# Varying a helical minibinder against Holliday junction resolvase

The target, Holliday junction resolvase (possibly one domain of it): MKLVLNIEPKPQSRPRFARRGNFTTTYEDKDMKAWRNQCRLLIATKYMSQPILVGALRAKVRFYIKPPQYISKPKKNQQALLDEVIPVGKKPDVDNYEKALYDSMSGIVFKDDGQIALHDVGKFYSLKPRIEVEVEVME

The starting design, a 67-residue minibinder: GAQERELERLNARMEELFEEFKGYRDRLEAEIASKSPSQKEIAYNRRQIAALIAEGREVLRQIKALQ

Structure prediction before any mutation:
């Protein structure tokens, strides 16, 4: 199955901290919660009524990220941006983007991201920010 | 303020909708996989899922209107 999620990719954020009396508690950032809920809704809309995938999975993921000005302004980059071939060679790490995506897919497409046995993941600059994800059973 | 409390309420509703969605999806899968699937039960669960997705779209619209 293949999903195209028209949402700006977001990396998993670190937990936030607050004091509650004599100890520190952790909580999730509100922007991360909002993003996850939006991503879950997009996934559920496209994957409603389809069965949850069981067993070992292969995932192919492409994160298409809005370019910063030093990438998007030079005219020499315009065709490469349209072709979506400029890799994002800096932080945030690609695995943080994966974690946020897989958390959003859990309970809809598959039970747990521990099922993902093989993955092919990349992040590229694009004028059309989005997530493309393919998941299939390996057996 | 009031806007922040409303945003929190809407995000909490999104979590509730997701949990309800998982419940109906699990029932739908169990019915499809049963020895004698009931078309009535399949249709009921599909209607509930569609209704939850429709409400989720409206909640998302309201969240975006506050941001």
């Amino acid at each position: 199955m293949k999903l195209v999620l028209n949402i700006e990719p977001k990396p998993q954020s670190r937990p936030r901290f607050a004091r509650r009396g004599n100890f520190t508690t952790t909580y999730e950032d509100k922007d991360m919660k909002a993003w996850r809920n939006q991503c879950r809704l997009l996934i559920a809309t496209k994957y409603m009524s389809q069965p949850i995938l069981v067993g070992a999975l292969r995932a192919k993921v492409r994160f298409y990220i809005k370019p910063p000005q030093y990438i998007s302004k030079p005219k020499k980059n315009q065709q490469a941006l349209l072709d979506e071939v400029i890799p994002v060679g800096k932080k945030p790490d690609v695995d943080n983007y994966e974690k946020a995506l897989y958390d959003s897919m859990s309970g809809i497409v598959f039970k747990d991201d521990g099922q993902i046995a093989l993955h092919d993941v990349g992040k590229f600059y694009s004028l059309k920010p989005r997530i493309e994800v393919e998941v299939e059973v390996m057996e | 303020g009031a806007q922040e409390r409303e945003l929190e309420r809407l995000n909490a509703r999104m979590e509730e909708l997701f949990e309800e969605f998982k419940g109906y999806r699990d029932r739908l899968e169990a019915e499809i996989a049963s020895k004698s699937p009931s078309q009535k039960e399949i249709a009921y669960n599909r209607r509930q899922i569609a209704a939850l997705i429709a409400e989720g779209r409206e909640v998302l619209r309201q969240i975006k209107a506050l941001q």

The site follows a target helix, including Asn37, Arg40, Leu41, Ala44 and Thr45, into loops around Met48 and Ile108. The binder's first helix supplies most of the interface, with Ile53 and Leu60 contributing from its second. All structures and outcomes here are predictions, with no affinity measurements behind them.

Each trial edits the reference, meaning the best binder so far, and is compared with it.

## Trial 1

What happens on changing asparagine 11 to glycine, glutamate 15 to leucine and lysine 22 to leucine?

Result: The variant underperforms in silico. It has no reliable placement on the target, so its contacts are unknown. Leucine cannot keep binder Glu15's salt bridge to target Arg40, and glycine may loosen the helix.

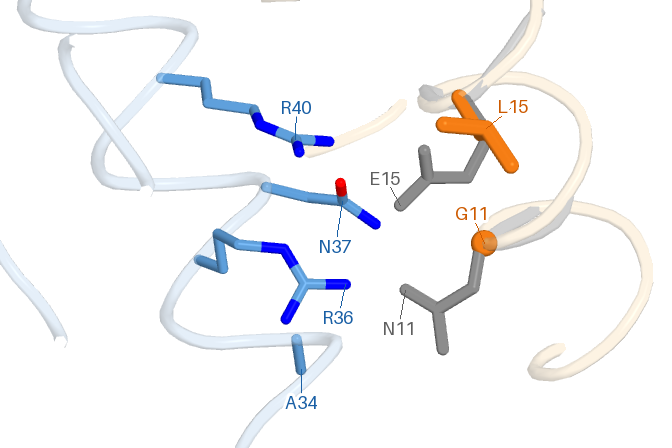
Glutamate 15 to leucine and asparagine 11 to glycine, overlaid on the reference pose, with old side chains gray, new ones orange and target Ala34, Asn37 and Arg40 blue. Dashes in these pictures mark polar contacts in a single prediction; the text counts only contacts that most of the models share.

## Trial 2

How does changing phenylalanine 21 to tyrosine fare?

Result: The modelled interface improves greatly, and this becomes the reference. The ring still rests against target Ala44 and Ile108, while the residue now hydrogen-bonds to the backbone of target Met48. The added hydroxyl probably anchors the loop without sacrificing packing. Binder Asn11 also gains hydrogen bonds to target Asn37.

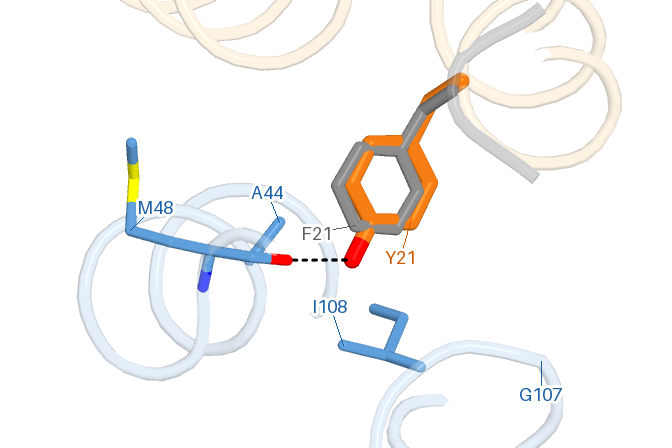
Phenylalanine 21 to tyrosine, beside target Ala44, Met48 and Ile108.

## Trial 3

What follows from methionine 14 to tyrosine, arginine 25 to valine and arginine 57 to threonine?

Result: This combination underperforms badly in silico, with no dependable pose. Binder Arg25 hydrogen-bonds to the backbone of target Gln50 and Ile108, which a valine side chain cannot do. That may matter, but the other edits both replace residues touching target Leu41.

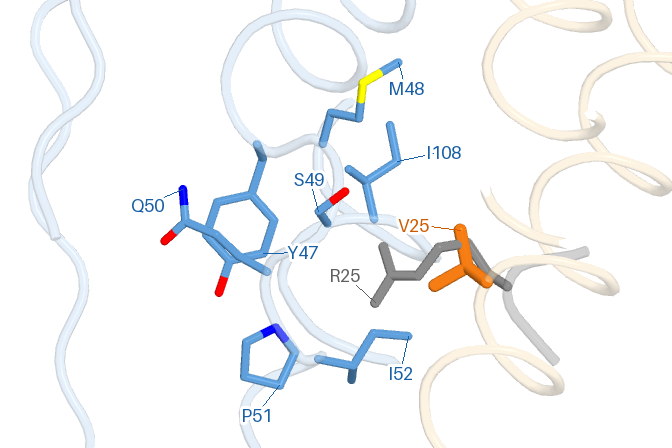
Arginine 25 to valine, near target Ser49, Gln50 and Ile108.

## Trial 4

What does asparagine 11 to isoleucine do?

Result: The modelled interface deteriorates sharply. Isoleucine keeps the contact with target Ala34 but loses the hydrogen bonds to target Asn37. Farther away, binder Tyr21 loses its bond to target Met48, suggesting that the helix sits differently.

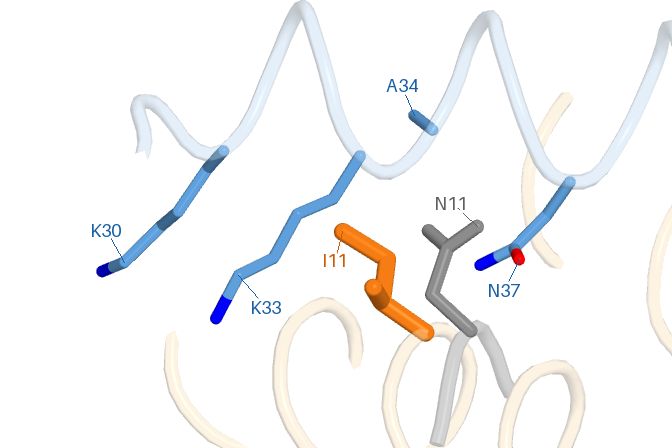
Asparagine 11 to isoleucine, with target Ala34 and Asn37.

## Trial 5

How about asparagine 11 to histidine, tyrosine 21 to phenylalanine and arginine 46 to threonine?

Result: In silico, the design underperforms by a wide margin. Binder His11 meets target Lys33 instead of bonding to Asn37, and binder Phe21 lacks the bond to target Met48. Both losses plausibly contribute, whereas binder position 46 only grazes the target either way.

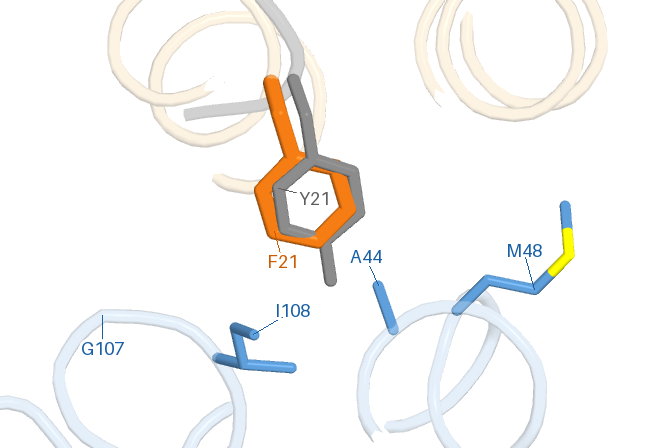
Tyrosine 21 to phenylalanine, near target Ala44, Met48 and Ile108.

## Trial 6

What comes of methionine 14 to alanine, tyrosine 21 to leucine and glutamate 29 to phenylalanine?

Result: The variant outperforms the reference in silico, and all three edits carry forward. Binder Ala14 retains contact with target Leu41, while binder Leu21 packs against target Met48 instead of bonding to its backbone. Binder position 29 shifts from target Ile52 to Gln50 and Pro51. Aromatic rings often sit well on proline, which may offset the lost bond, though no edit is tested alone.

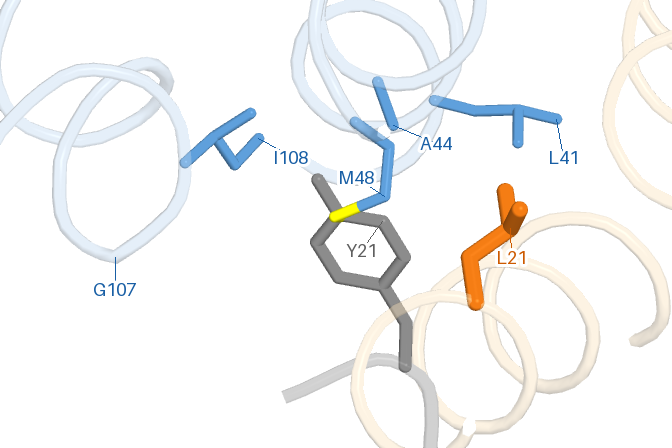
Tyrosine 21 to leucine, among target Ala44, Met48 and Ile108.

## Trial 7

Where do glutamate 15 to aspartate, arginine 25 to valine and phenylalanine 29 to methionine lead?

Result: The modelled interface deteriorates severely. Binder Val25 still touches target Met48, but arginine's hydrogen bonds to the backbone of target Met48, Gln50, Gly107 and Ile108 vanish. Binder Met29 also gives up the ring's packing, so the grip on the loops probably suffers from both edits.

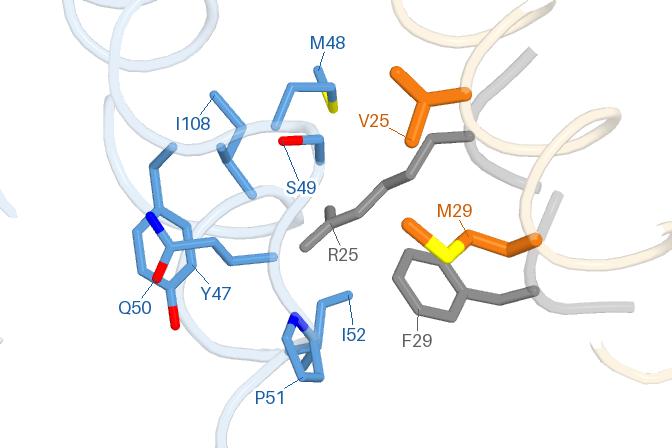
Arginine 25 to valine and phenylalanine 29 to methionine, by target Met48, Gln50, Pro51 and Ile108.

## Trial 8

What is the effect of phenylalanine 18 to alanine, arginine 25 to lysine and isoleucine 49 to glutamine?

Result: The modelled interface holds about level, and the reference stays. Binder Lys25 preserves bonds to the backbone of target Gln50 and Ile108, suggesting that another long, positive donor can serve. Binder Ala18 loses target Met48 and Ile108, perhaps offset by a new salt bridge from binder Glu19 to target Arg40.

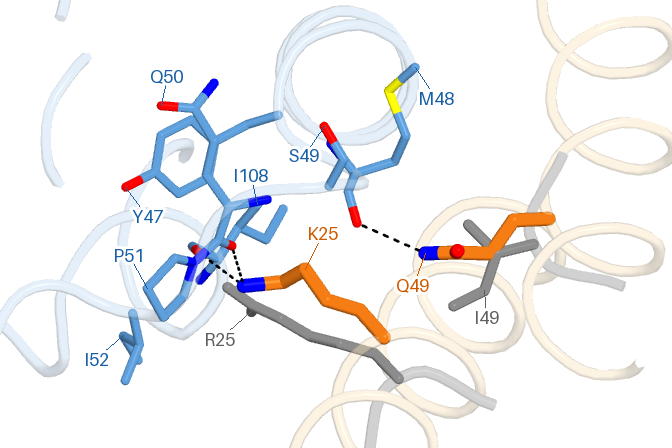
Arginine 25 to lysine and isoleucine 49 to glutamine, near target Met48, Gln50 and Ile108.

## Trial 9

How does phenylalanine 18 to leucine compare?

Result: It roughly ties in silico and is not kept. Leucine maintains packing with target Arg40 and Ile108 while losing Met48, so the aromatic ring appears dispensable.

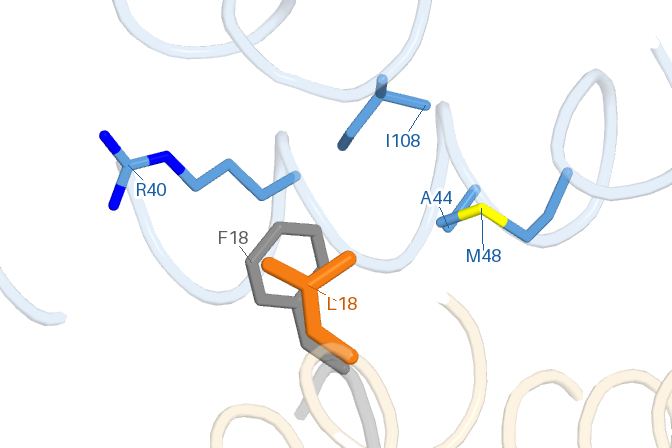
Phenylalanine 18 to leucine, with target Arg40, Met48 and Ile108.

## Trial 10

What about phenylalanine 18 to valine?

Result: The modelled interface improves, giving a new reference. Valine keeps target Arg40 and Ile108 and trades Met48 for Leu41. Binder Lys22 now reaches target Gly107, and binder Val59 meets target Leu41. A compact side chain branching near the backbone may let the helices settle better.

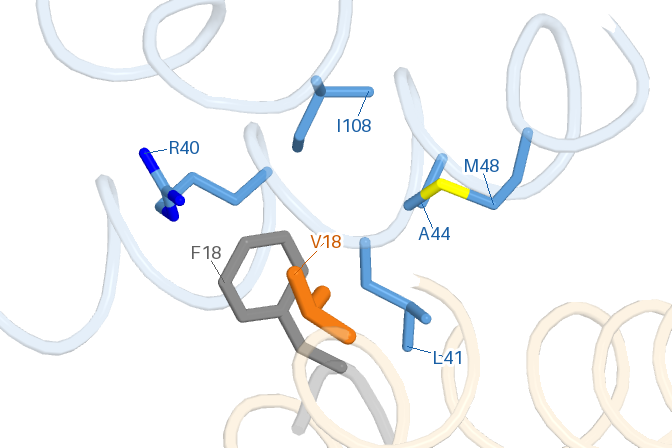
Phenylalanine 18 to valine, beside target Arg40, Leu41 and Ile108.

## Trial 11

What happens with leucine 17 to arginine, leucine 21 to phenylalanine and isoleucine 53 to lysine?

Result: Together they underperform in silico. Binder Arg17 only brushes target Leu41, where leucine packs. Binder Phe21 adds target Ala44, and binder Lys53 keeps target Thr45. Putting charges at hydrophobic packing positions may be the cost.

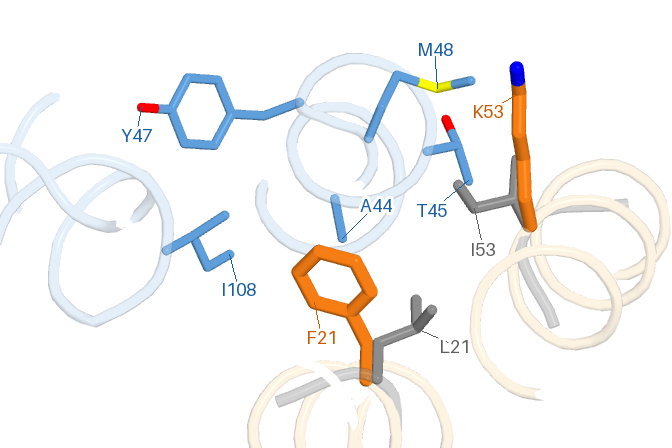
Leucine 21 to phenylalanine and isoleucine 53 to lysine, near target Ala44, Thr45 and Met48.

## Trial 12

How does valine 18 to methionine fare?

Result: The modelled interface deteriorates. Methionine keeps valine's partners and adds target Ala44, but binder Asn11, Ala14 and Lys22 lose packing on target Ala34, Leu41 and Gly107, respectively. The longer side chain may gain locally at its neighbours' expense.

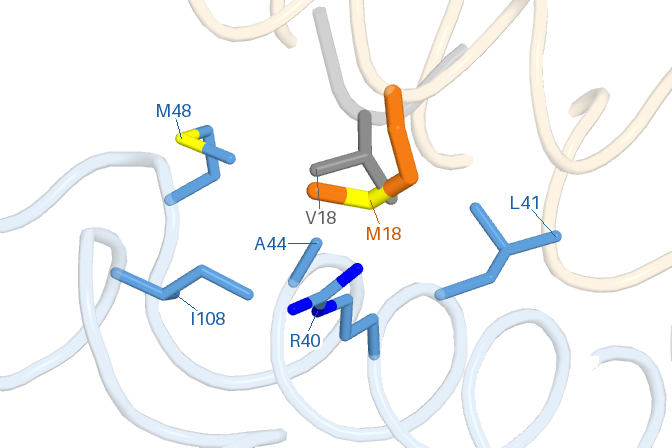
Valine 18 to methionine, among target Arg40, Leu41, Ala44 and Ile108.

## Trial 13

What does asparagine 11 to leucine do?

Result: Performance in silico is essentially unchanged, so asparagine stays. Leucine keeps target Ala34 but drops the hydrogen bond to target Gln38, which binder Gln67 now bonds instead. Unlike in trial 4, there are no bonds to target Asn37 to lose here, which may explain the tolerance.

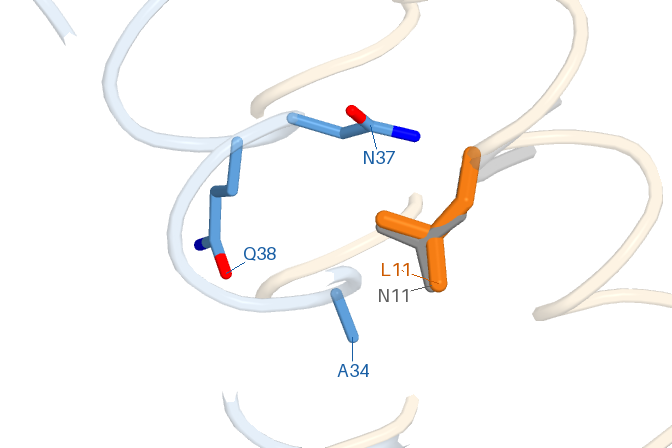
Asparagine 11 to leucine, by target Ala34, Asn37 and Gln38.

## Trial 14

What follows from lysine 22 to tyrosine, isoleucine 49 to aspartate and leucine 60 to tryptophan?

Result: The variant underperforms heavily in silico. Binder Tyr22 gains a bond to the backbone of target Met48, yet binder Trp60 loses target Leu41 and binder Val18 loses target Ile108. Binder Asp49 puts a charge against nonpolar target Met48. Bulk and misplaced charge may both contribute.

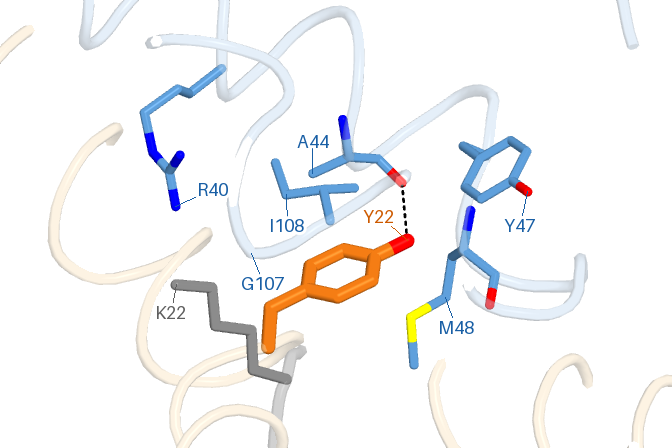
Lysine 22 to tyrosine, near target Ala44, Met48 and Ile108.

## Trial 15

How do valine 18 to isoleucine, leucine 21 to methionine and lysine 22 to isoleucine compare?

Result: They about match the reference in silico and are not adopted. Binder Ile18 keeps valine's partners, and binder Met21 adds target Ala44. Binder Ile22 removes a positive charge near target Arg40 but loses target Gly107, so gains and losses may cancel.

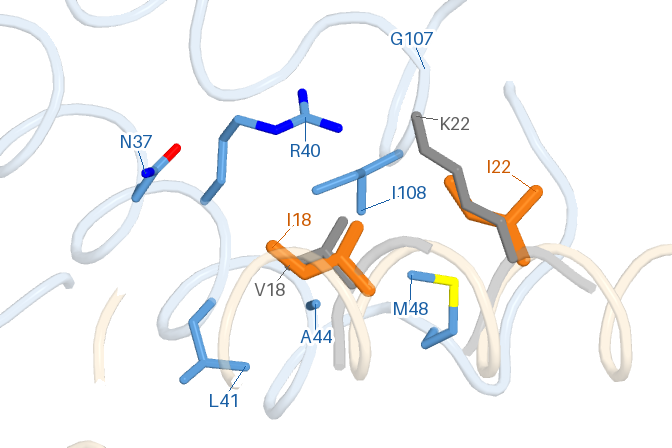
Valine 18 to isoleucine and lysine 22 to isoleucine, with target Arg40, Leu41, Met48 and Gly107.

## Trial 16

What comes of glutamate 15 to lysine, lysine 22 to methionine and glycine 23 to valine?

Result: The modelled interface is about as good as before, and the reference stands. Binder Lys15 only skims target Asn37, binder Met22 retains target Gly107, and binder position 23 has no persistent contact either way. Binder Glu8 loses its salt bridge to target Lys30 without evident cost.

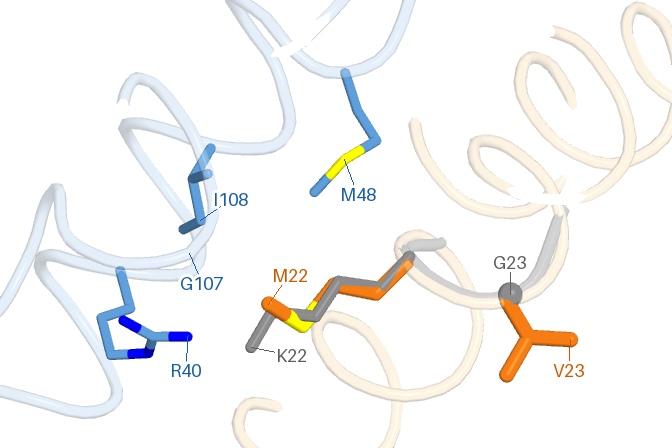
Lysine 22 to methionine and glycine 23 to valine, with target Arg40, Met48 and Gly107.

## The best design and what the target wants

The design from trial 10 ranks highest: GAQERELERLNARAEELVEELKGYRDRLFAEIASKSPSQKEIAYNRRQIAALIAEGREVLRQIKALQ

It carries methionine 14 to alanine, phenylalanine 18 to valine, phenylalanine 21 to leucine and glutamate 29 to phenylalanine. It far outperforms the start in silico, with a confidently predicted interface.

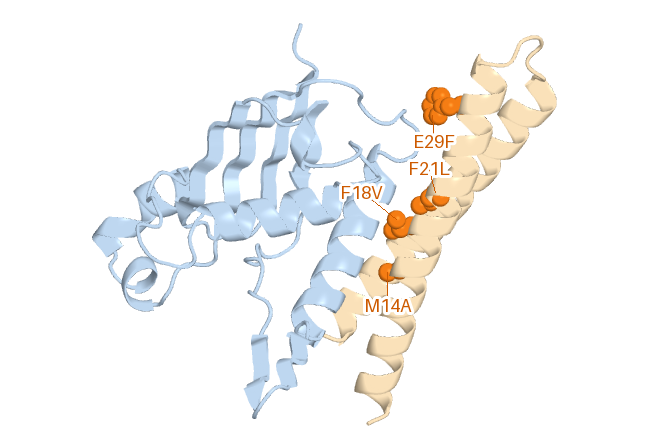
The final complex, with the target pale blue, the binder pale orange and side chains that differ from the start as orange spheres.

The predictions favor a long, positive hydrogen-bond donor at binder position 25, facing the backbone of target Gln50, Gly107 and Ile108. Arginine fills this role, and lysine is tolerated in one combination. At binder position 18, they favor compact, branched valine against target Arg40, Leu41 and Ile108. Binder position 21 can engage target Met48 through tyrosine's hydrogen bond or, alongside binder Ala14 and Phe29, through leucine's packing.

Around this centre, the favored design lays binder Phe29 against target Pro51, gathers nonpolar binder Ala14, Leu17, Val59 and Leu60 around target Leu41, and rests binder Ile53 on target Thr45. Asparagine is the safer choice at binder position 11, particularly where it bonds to target Asn37.

The predictions argue against methionine at binder position 18. On evidence from combined edits only, they also discourage valine at 25, charges at 17, 49 and 53, and large aromatics at 22 and 60.